The starting design was a 63-residue minibinder, modelled as a pair of helices lying against a DinB-like domain-containing protein from Actinomycetota.

Target: MITPDTKDWTWVLERPCAECGFDSGALGWEEVPALVRANAASWCDVLSAGVRLRTRPRPDRWSVLEYACHVRDALRLLDERLVLTLTEDEPTYDDWDQDRAAVDGRYNDQDPSTVATDLSIAAERVATRLDQLPDGAVHRSGRRSDGVRFTVETLVRYFVHDVVHHLHDVSAPAAGR

Starting binder: MSKRKERALKFFIFQLESLSRFYRAKAEEAKEEGDEEALKKVEKIFMSQVRRLFEFFEKVLKK

Folding the sequences together gives this model.
Amino acid sequence: MITPDTKDWTWVLERPCAECGFDSGALGWEEVPALVRANAASWCDVLSAGVRLRTRPRPDRWSVLEYACHVRDALRLLDERLVLTLTEDEPTYDDWDQDRAAVDGRYNDQDPSTVATDLSIAAERVATRLDQLPDGAVHRSGRRSDGVRFTVETLVRYFVHDVVHHLHDVSAPAAGR
Amino acid sequence: MSKRKERALKFFIFQLESLSRFYRAKAEEAKEEGDEEALKKVEKIFMSQVRRLFEFFEKVLKK
Repeated sequence: MITPDTKDWTWVLERPCAECGFDSGALGWEEVPALVRANAASWCDVLSAGVRLRTRPRPDRWSVLEYACHVRDALRLLDERLVLTLTEDEPTYDDWDQDRAAVDGRYNDQDPSTVATDLSIAAERVATRLDQLPDGAVHRSGRRSDGVRFTVETLVRYFVHDVVHHLHDVSAPAAGR
Repeated sequence: MSKRKERALKFFIFQLESLSRFYRAKAEEAKEEGDEEALKKVEKIFMSQVRRLFEFFEKVLKK
């Protein structure tokens, strides 16, 4: 494998994302659970629009439904990593291959209504956990298998960028538009 | 605080631009397919998303 490693996306914690406008520094920690809930509501709206949900607009872009499945699974993974980080001392997170997950999960074959329900549940589980964090827990940490270290706070902000960014991704025009 | 409010406003504007692009793209797709029900859904969804986005950032900008 000669493809460059692009796993270090922590730069989004320090400066605005030029593509979607996400700015971690614009938000206080106390506002993050509300953003998680608002983002999930927006994803449910997107799925309910019902127009060309399974069409990939370009070879290098997922369909709306595929991005929504990814967001659901990213939120599930975030909660799993939060549980690990709250219950273990300096855990190492298992890798997640999002491209393989999309293929193995047959994302584009899933039911949009079920995906919307599951995405909403995953988001609410994250948001509720954040609302109920013990004092000081935001500073607990864990690491990815490549050695990149996250606190609870930076882990959450990193994932929140992903789910916000993908709303921008689904706004891209369809192929030939 | 002024710097943070400026950054929050830029974030809000970016998100509003994304919502607008989504609406225009989906409305055009619905028109091309002749699907008037989908068009009405897209319009209702756009208004809901704009209201939700505004309510979130209004709170952020008031702090």

On the binder's first helix, F11 and F14 covered the target loop around G21, and F22 met target V46, V170 and S171. Farther along, E32 and E33 paired with target R52. On the second helix, the binder's own R52 paired with target D45, while F56 rested against target L27, A34 and L35. All structures and binding outcomes here were computed, and none was checked by experiment.

## Candidate 1: E33Y

As long as E33Y was included, the binder was predicted to underperform the baseline, which was the starting design. Tyrosine still touched and hydrogen-bonded to target R52, but the glutamate's salt bridge was gone, as was that of neighbouring binder E32. A neutral ring seemed a poor substitute for that charge pairing.

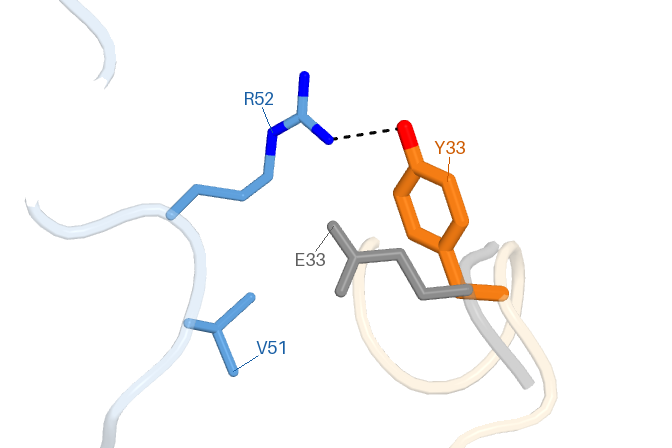
E33Y beside target V51 and R52, with the old side chain gray, the new one orange and target residues blue. Only one of the repeated predictions is pictured each time, with dashes for its possible hydrogen bonds; a bond that most other predictions lack is treated as absent in the text.

## Candidate 2: F22N

Seemingly, the F22N variant's predicted affinity was higher than the baseline's. The first-helix phenylalanine had made nonpolar contacts, whereas asparagine hydrogen-bonded to the backbone of target S171 and A172. Binder S48 and Q49 also gained hydrogen bonds, though R4 and E32 lost salt bridges. A small amide probably suited the accessible backbone here better than a ring. F22N joined the baseline.

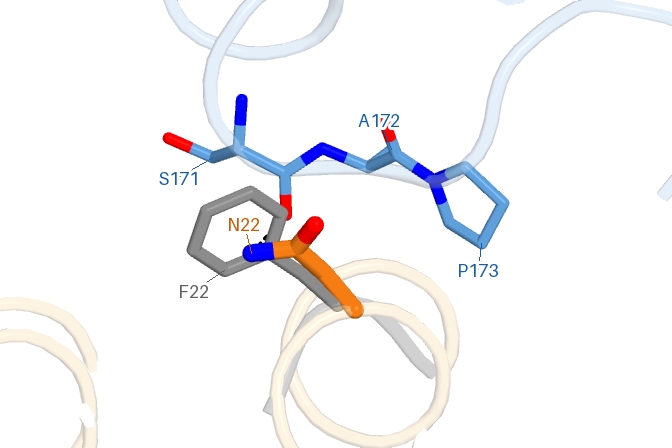
F22N near target S171, A172 and P173, with the old binder laid onto the new pose.

## Candidate 3: K26R

With K26R, modelled binding came out weaker than for the baseline. The first-helix lysine had hydrogen-bonded to the backbone of target V170, while arginine only grazed target A172 to A174. Keeping the positive charge was not enough to keep the bond, and lysine stayed.

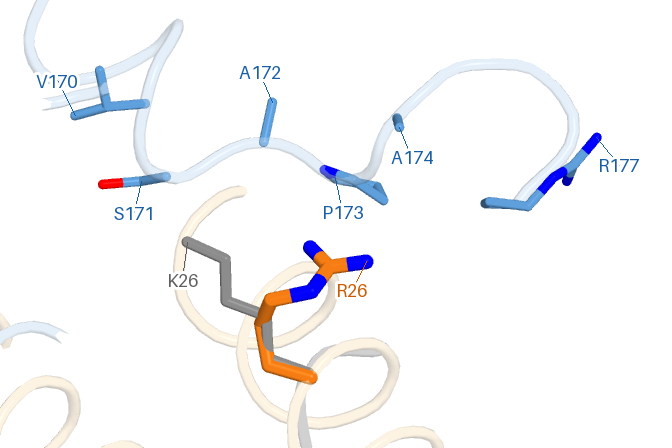
K26R alongside target V170 to A174 and R177.

## Candidate 4: R52F

The R52F mutant was expected to bind far less avidly than the baseline. On the binder's second helix, arginine had lain against target A41 and S42 and formed a salt bridge with target D45. Phenylalanine reached only target A38. Leaving the aspartate without this partner probably explained much of the drop.

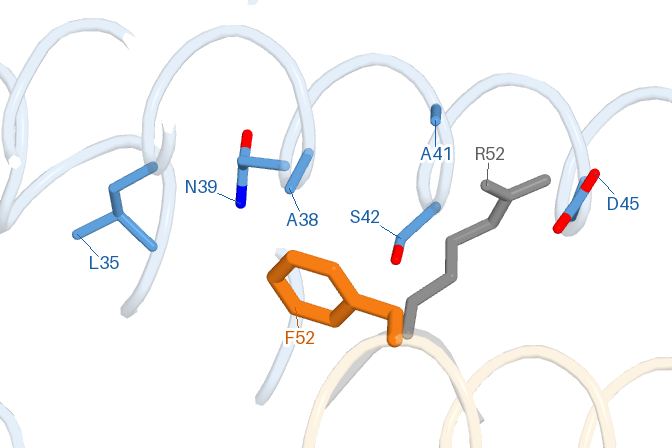
Binder R52F facing target A38, A41, S42 and D45.

## Candidate 5: F14L

With F14L in place, the binder was predicted to fall short of the baseline. The ring had spanned target E19, C20 and G21, but leucine met only G21, and binder N22 and Q49 lost hydrogen bonds to target S171. This stretch of loop seemed to favor a broad, flat side chain.

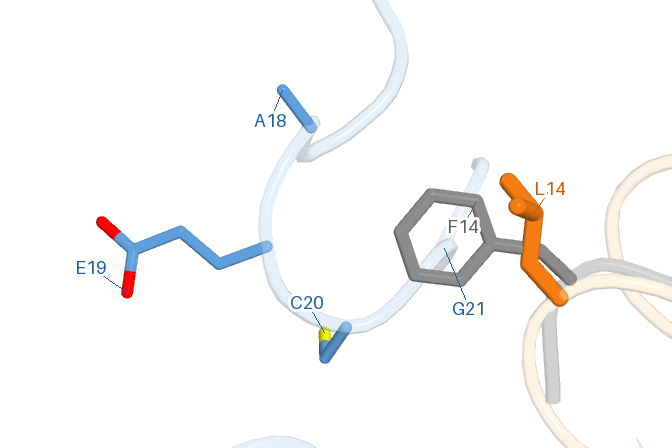
F14L against target A18, E19, C20 and G21.

## Candidate 6: D35E

The D35E variant's computed affinity appeared lower than the baseline's. In the loop between the binder's helices, aspartate had made no lasting contact, and the longer glutamate just brushed target R52. Elsewhere, binder Q15 gained a hydrogen bond to target H168 while Q49 lost one to target S171. These mixed shifts offered no clear explanation.

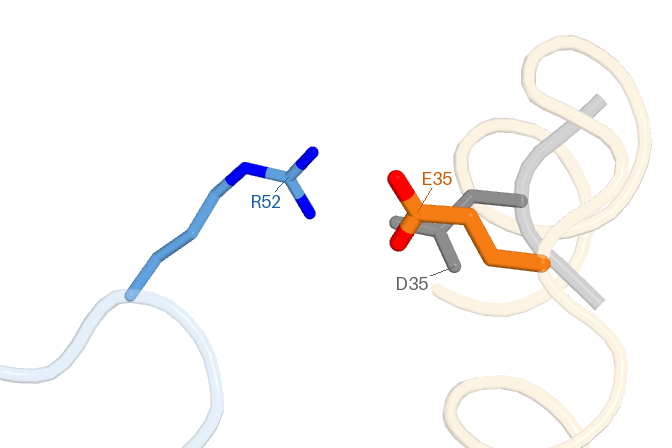
D35E near target R52.

## Candidate 7: E33Q

With E33Q, predicted binding came out about equal to the baseline. In the F22N background, binder E33 no longer held target R52 steadily, and glutamine did not either, so there was apparently little to lose. Binder E29 picked up a salt bridge to that arginine. The change was not kept.

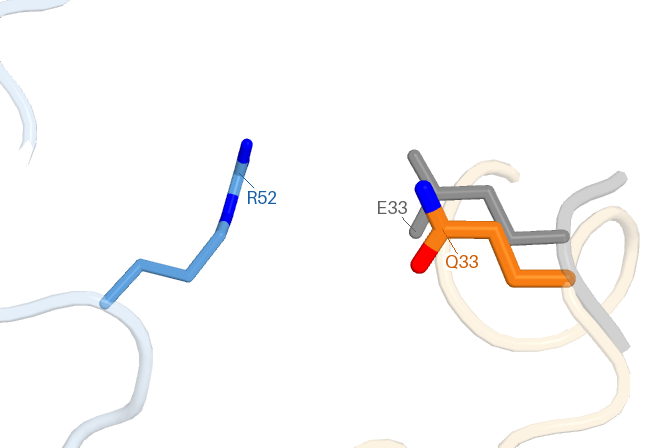
E33Q near target R52.

## Candidate 8: F56I

The F56I mutant was expected to bind much less avidly than the baseline. Isoleucine on the second helix still met target A34 and L35 but missed L27, which the ring had covered. Several first-helix contacts also disappeared. The smaller, branched side chain probably underfilled this hydrophobic patch and unsettled the wider fit.

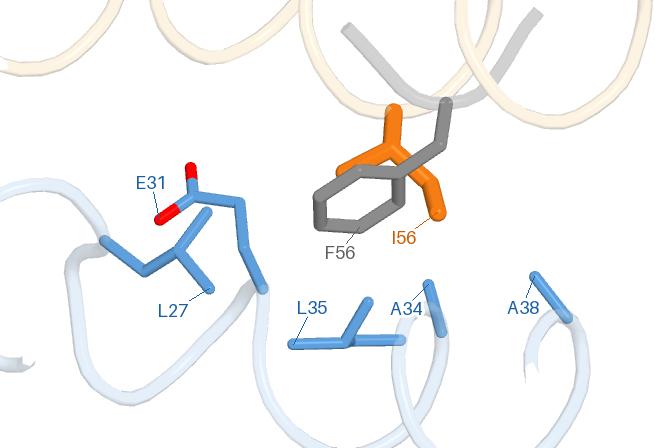
F56I among target L27, E31, A34, L35 and A38.

## Candidate 9: K44I

As long as K44I was included, the binder tracked the baseline closely in the prediction. The second-helix lysine had only skimmed target A49, and isoleucine made no consistent contact. This peripheral position seemed to offer little to a hydrophobic side chain, so the baseline stood.

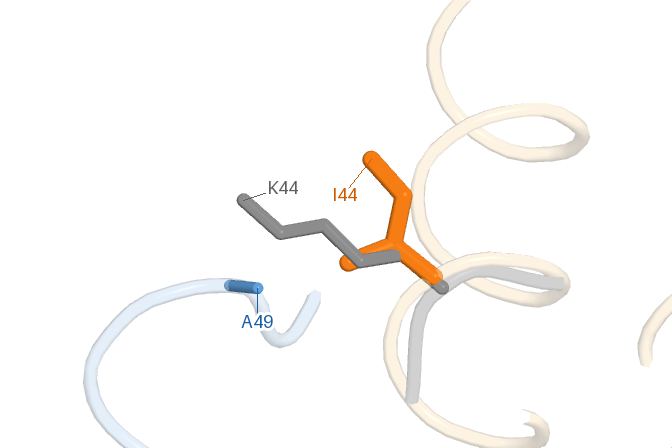
K44I near target A49.

## Candidate 10: A30L

Seemingly, the A30L variant had a higher computed affinity than the baseline. Alanine had stood clear of the target, and leucine merely grazed target R52, too little to explain the gain. Along the same helix, however, binder A25 met target P173, K26 bonded to the backbone of target A172, and N22 switched from the backbone of target S171 to its side chain. Binder Q49 lost its bond to that serine. Leucine may have helped indirectly by adjusting how the helix sat, and it joined F22N in the baseline.

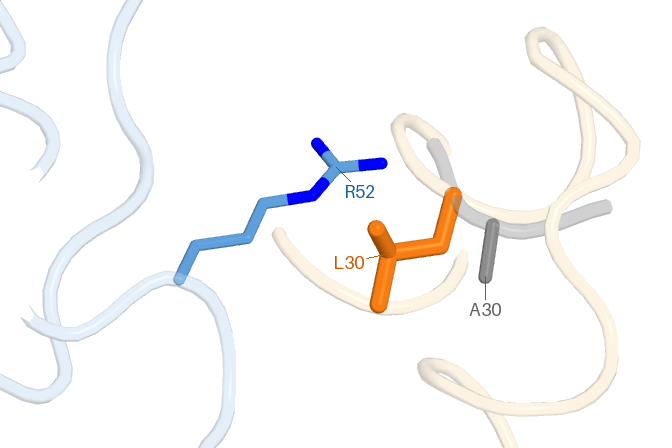
A30L beside target R52.

## Candidate 11: F11M

With F11M, modelled binding came out level with the baseline. Methionine kept the first-helix contacts with target F22, D23 and A26, while giving up G21 and L27. A flexible hydrophobic chain apparently covered enough of this surface, but brought no advantage and was not adopted.

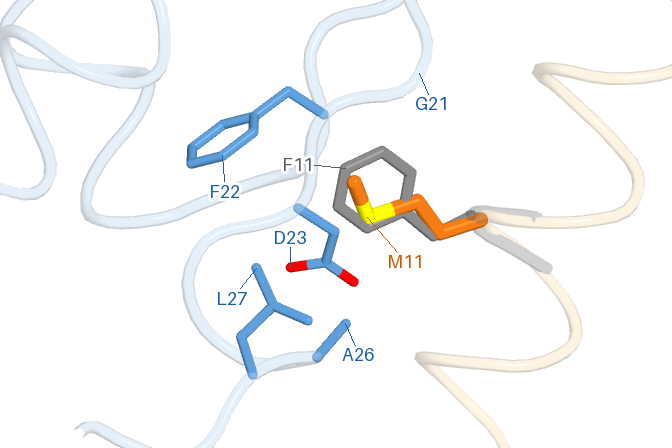
F11M over target G21, F22, D23, A26 and L27.

## Candidate 12: Q15L

The Q15L mutant was predicted to bind far less avidly than the baseline. Glutamine had hydrogen-bonded from the first helix to the backbone of target C20. Leucine, with no polar group, hardly reached that residue, and binder N22 also lost its bond to target S171. The amide looked like an important anchor.

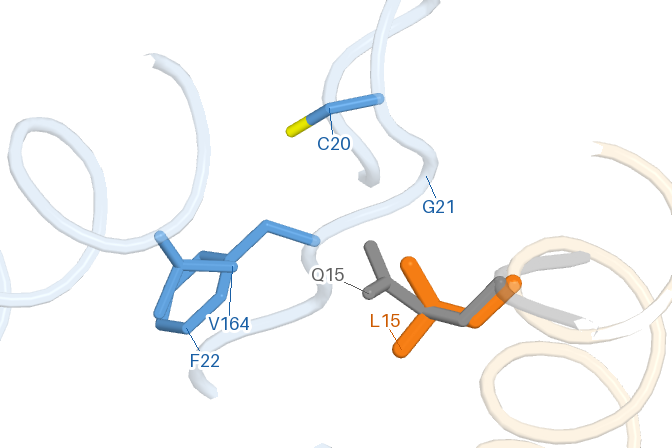
Q15L near target C20, G21, F22 and V164.

## Candidate 13: K26R

With K26R included, now alongside A30L, the binder was expected to track the baseline closely. Lysine's hydrogen bond to the backbone of target A172 disappeared, and arginine sat near the like charge of target R177. The contacts did not explain why this cost so little. Arginine had helped in neither background, and lysine remained.

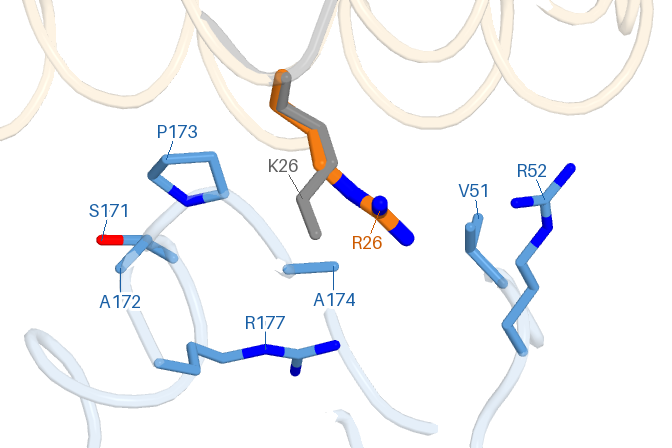
K26R near target S171 to A174 and R177.

## Candidate 14: I45V

The I45V variant's predicted affinity seemed the same as the baseline's. Valine kept the second-helix contact with target V46 but lost A49. Binder A38 and K41 gained contacts with target V51 and A49, respectively, perhaps offsetting that loss and the hydrogen bonds given up by binder N22 and K26. Isoleucine stayed.

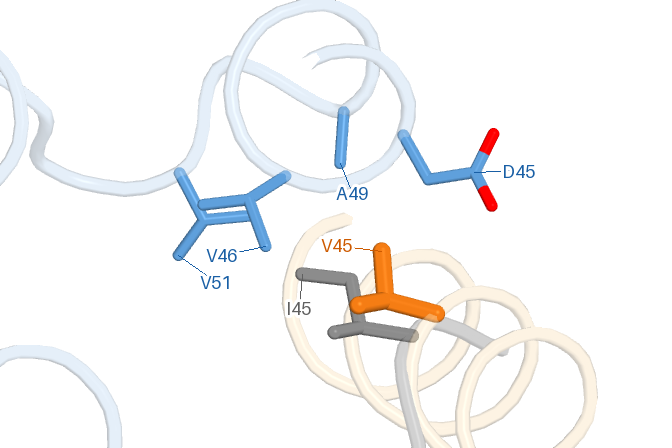
I45V facing target D45, V46, A49 and V51.

## Candidate 15: R21E

With R21E, computed binding came out about equal to the baseline, which was retained. Neither side chain at this first-helix position engaged the target steadily, which probably explained why even a charge reversal went unnoticed.

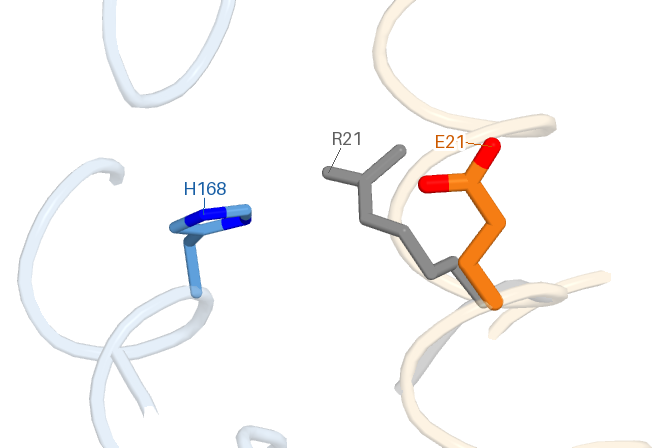
R21E in the vicinity of target H168.

## Candidate 16: Q15P

The Q15P mutant was expected to bind much less avidly than the baseline. Like leucine, proline removed the hydrogen bond to the backbone of target C20. It may also have distorted the helix, since binder R7 traded target D23 for E31 and K10 took over D23. The common thread in both replacements was the missing amide.

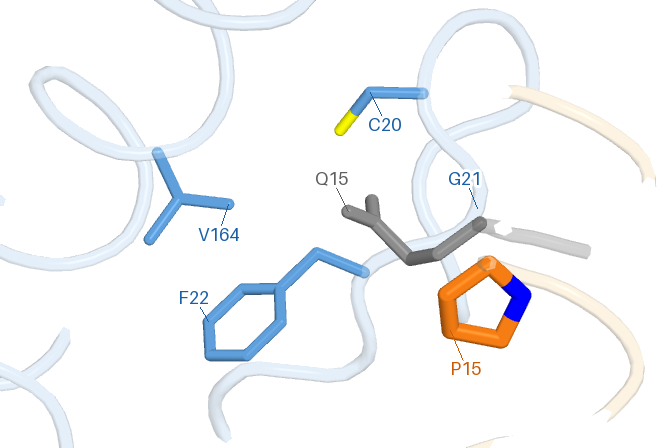
Q15P near target C20, G21, F22 and V164.

## Candidate 17: E33Y

As long as E33Y was included, the binder was again predicted to underperform the baseline. With A30L present, binder E33 had regained its salt bridge to target R52, whereas tyrosine made no stable contact. Binder N22 and E29 also lost hydrogen bonds. Glutamate seemed to matter when it engaged the arginine, which fitted the neutral result for E33Q when it did not.

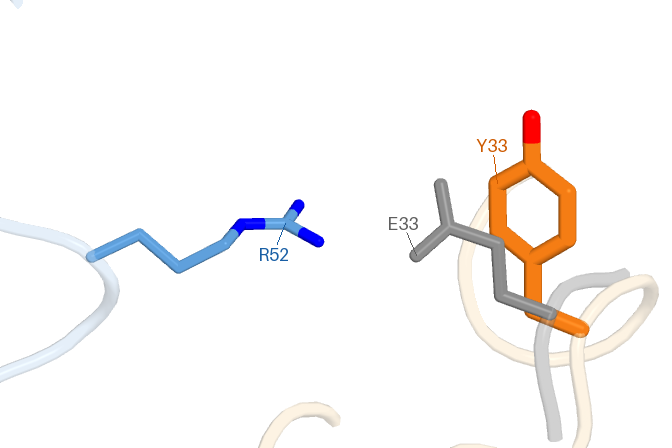
E33Y near target R52.

## The design and its target

The best design carried F22N and A30L. Its predicted binding was far better than the start's, and its interface was modelled with confidence.

Final binder: MSKRKERALKFFIFQLESLSRNYRAKAEELKEEGDEEALKKVEKIFMSQVRRLFEFFEKVLKK

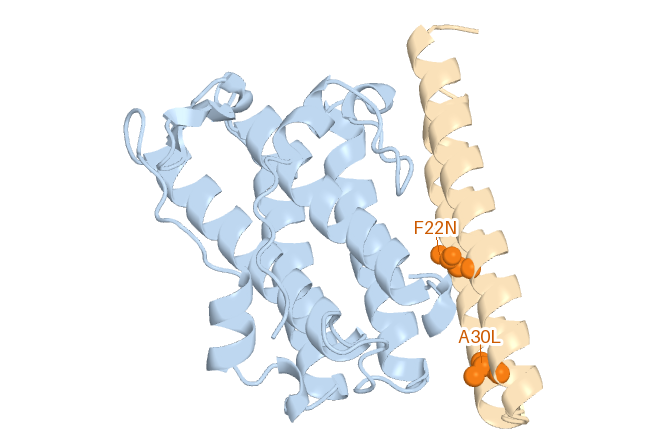
The final complex, with the target pale blue, the binder pale orange and the side chains that differ from the start as orange spheres.

The predictions favored a binder that combined broad hydrophobic contacts with well-placed polar anchors. The largest losses came at binder Q15, R52 and F56. These positions called for an amide reaching the backbone of target C20, a positive charge facing target D45, and a large ring covering target L27, A34 and L35.

Along the binder's first helix, the models also preferred phenylalanine at 14 over the target's E19 to G21 loop, asparagine at 22 beside target S171 and A172, and leucine at 30, probably for an indirect effect. Glutamate at 33 and aspartate at 35 both paired with target R52 in the final model, and lysine at 26 was at least as good as arginine. There was more freedom at binder positions 11 and 45, which accepted another hydrophobic residue, and at the peripheral positions 21 and 44.

The predictions argued against shrinking the rings at binder 14 and 56, lengthening the aspartate at 35, and replacing the polar or charged partners at 15, 33 and 52 with nonpolar or aromatic side chains.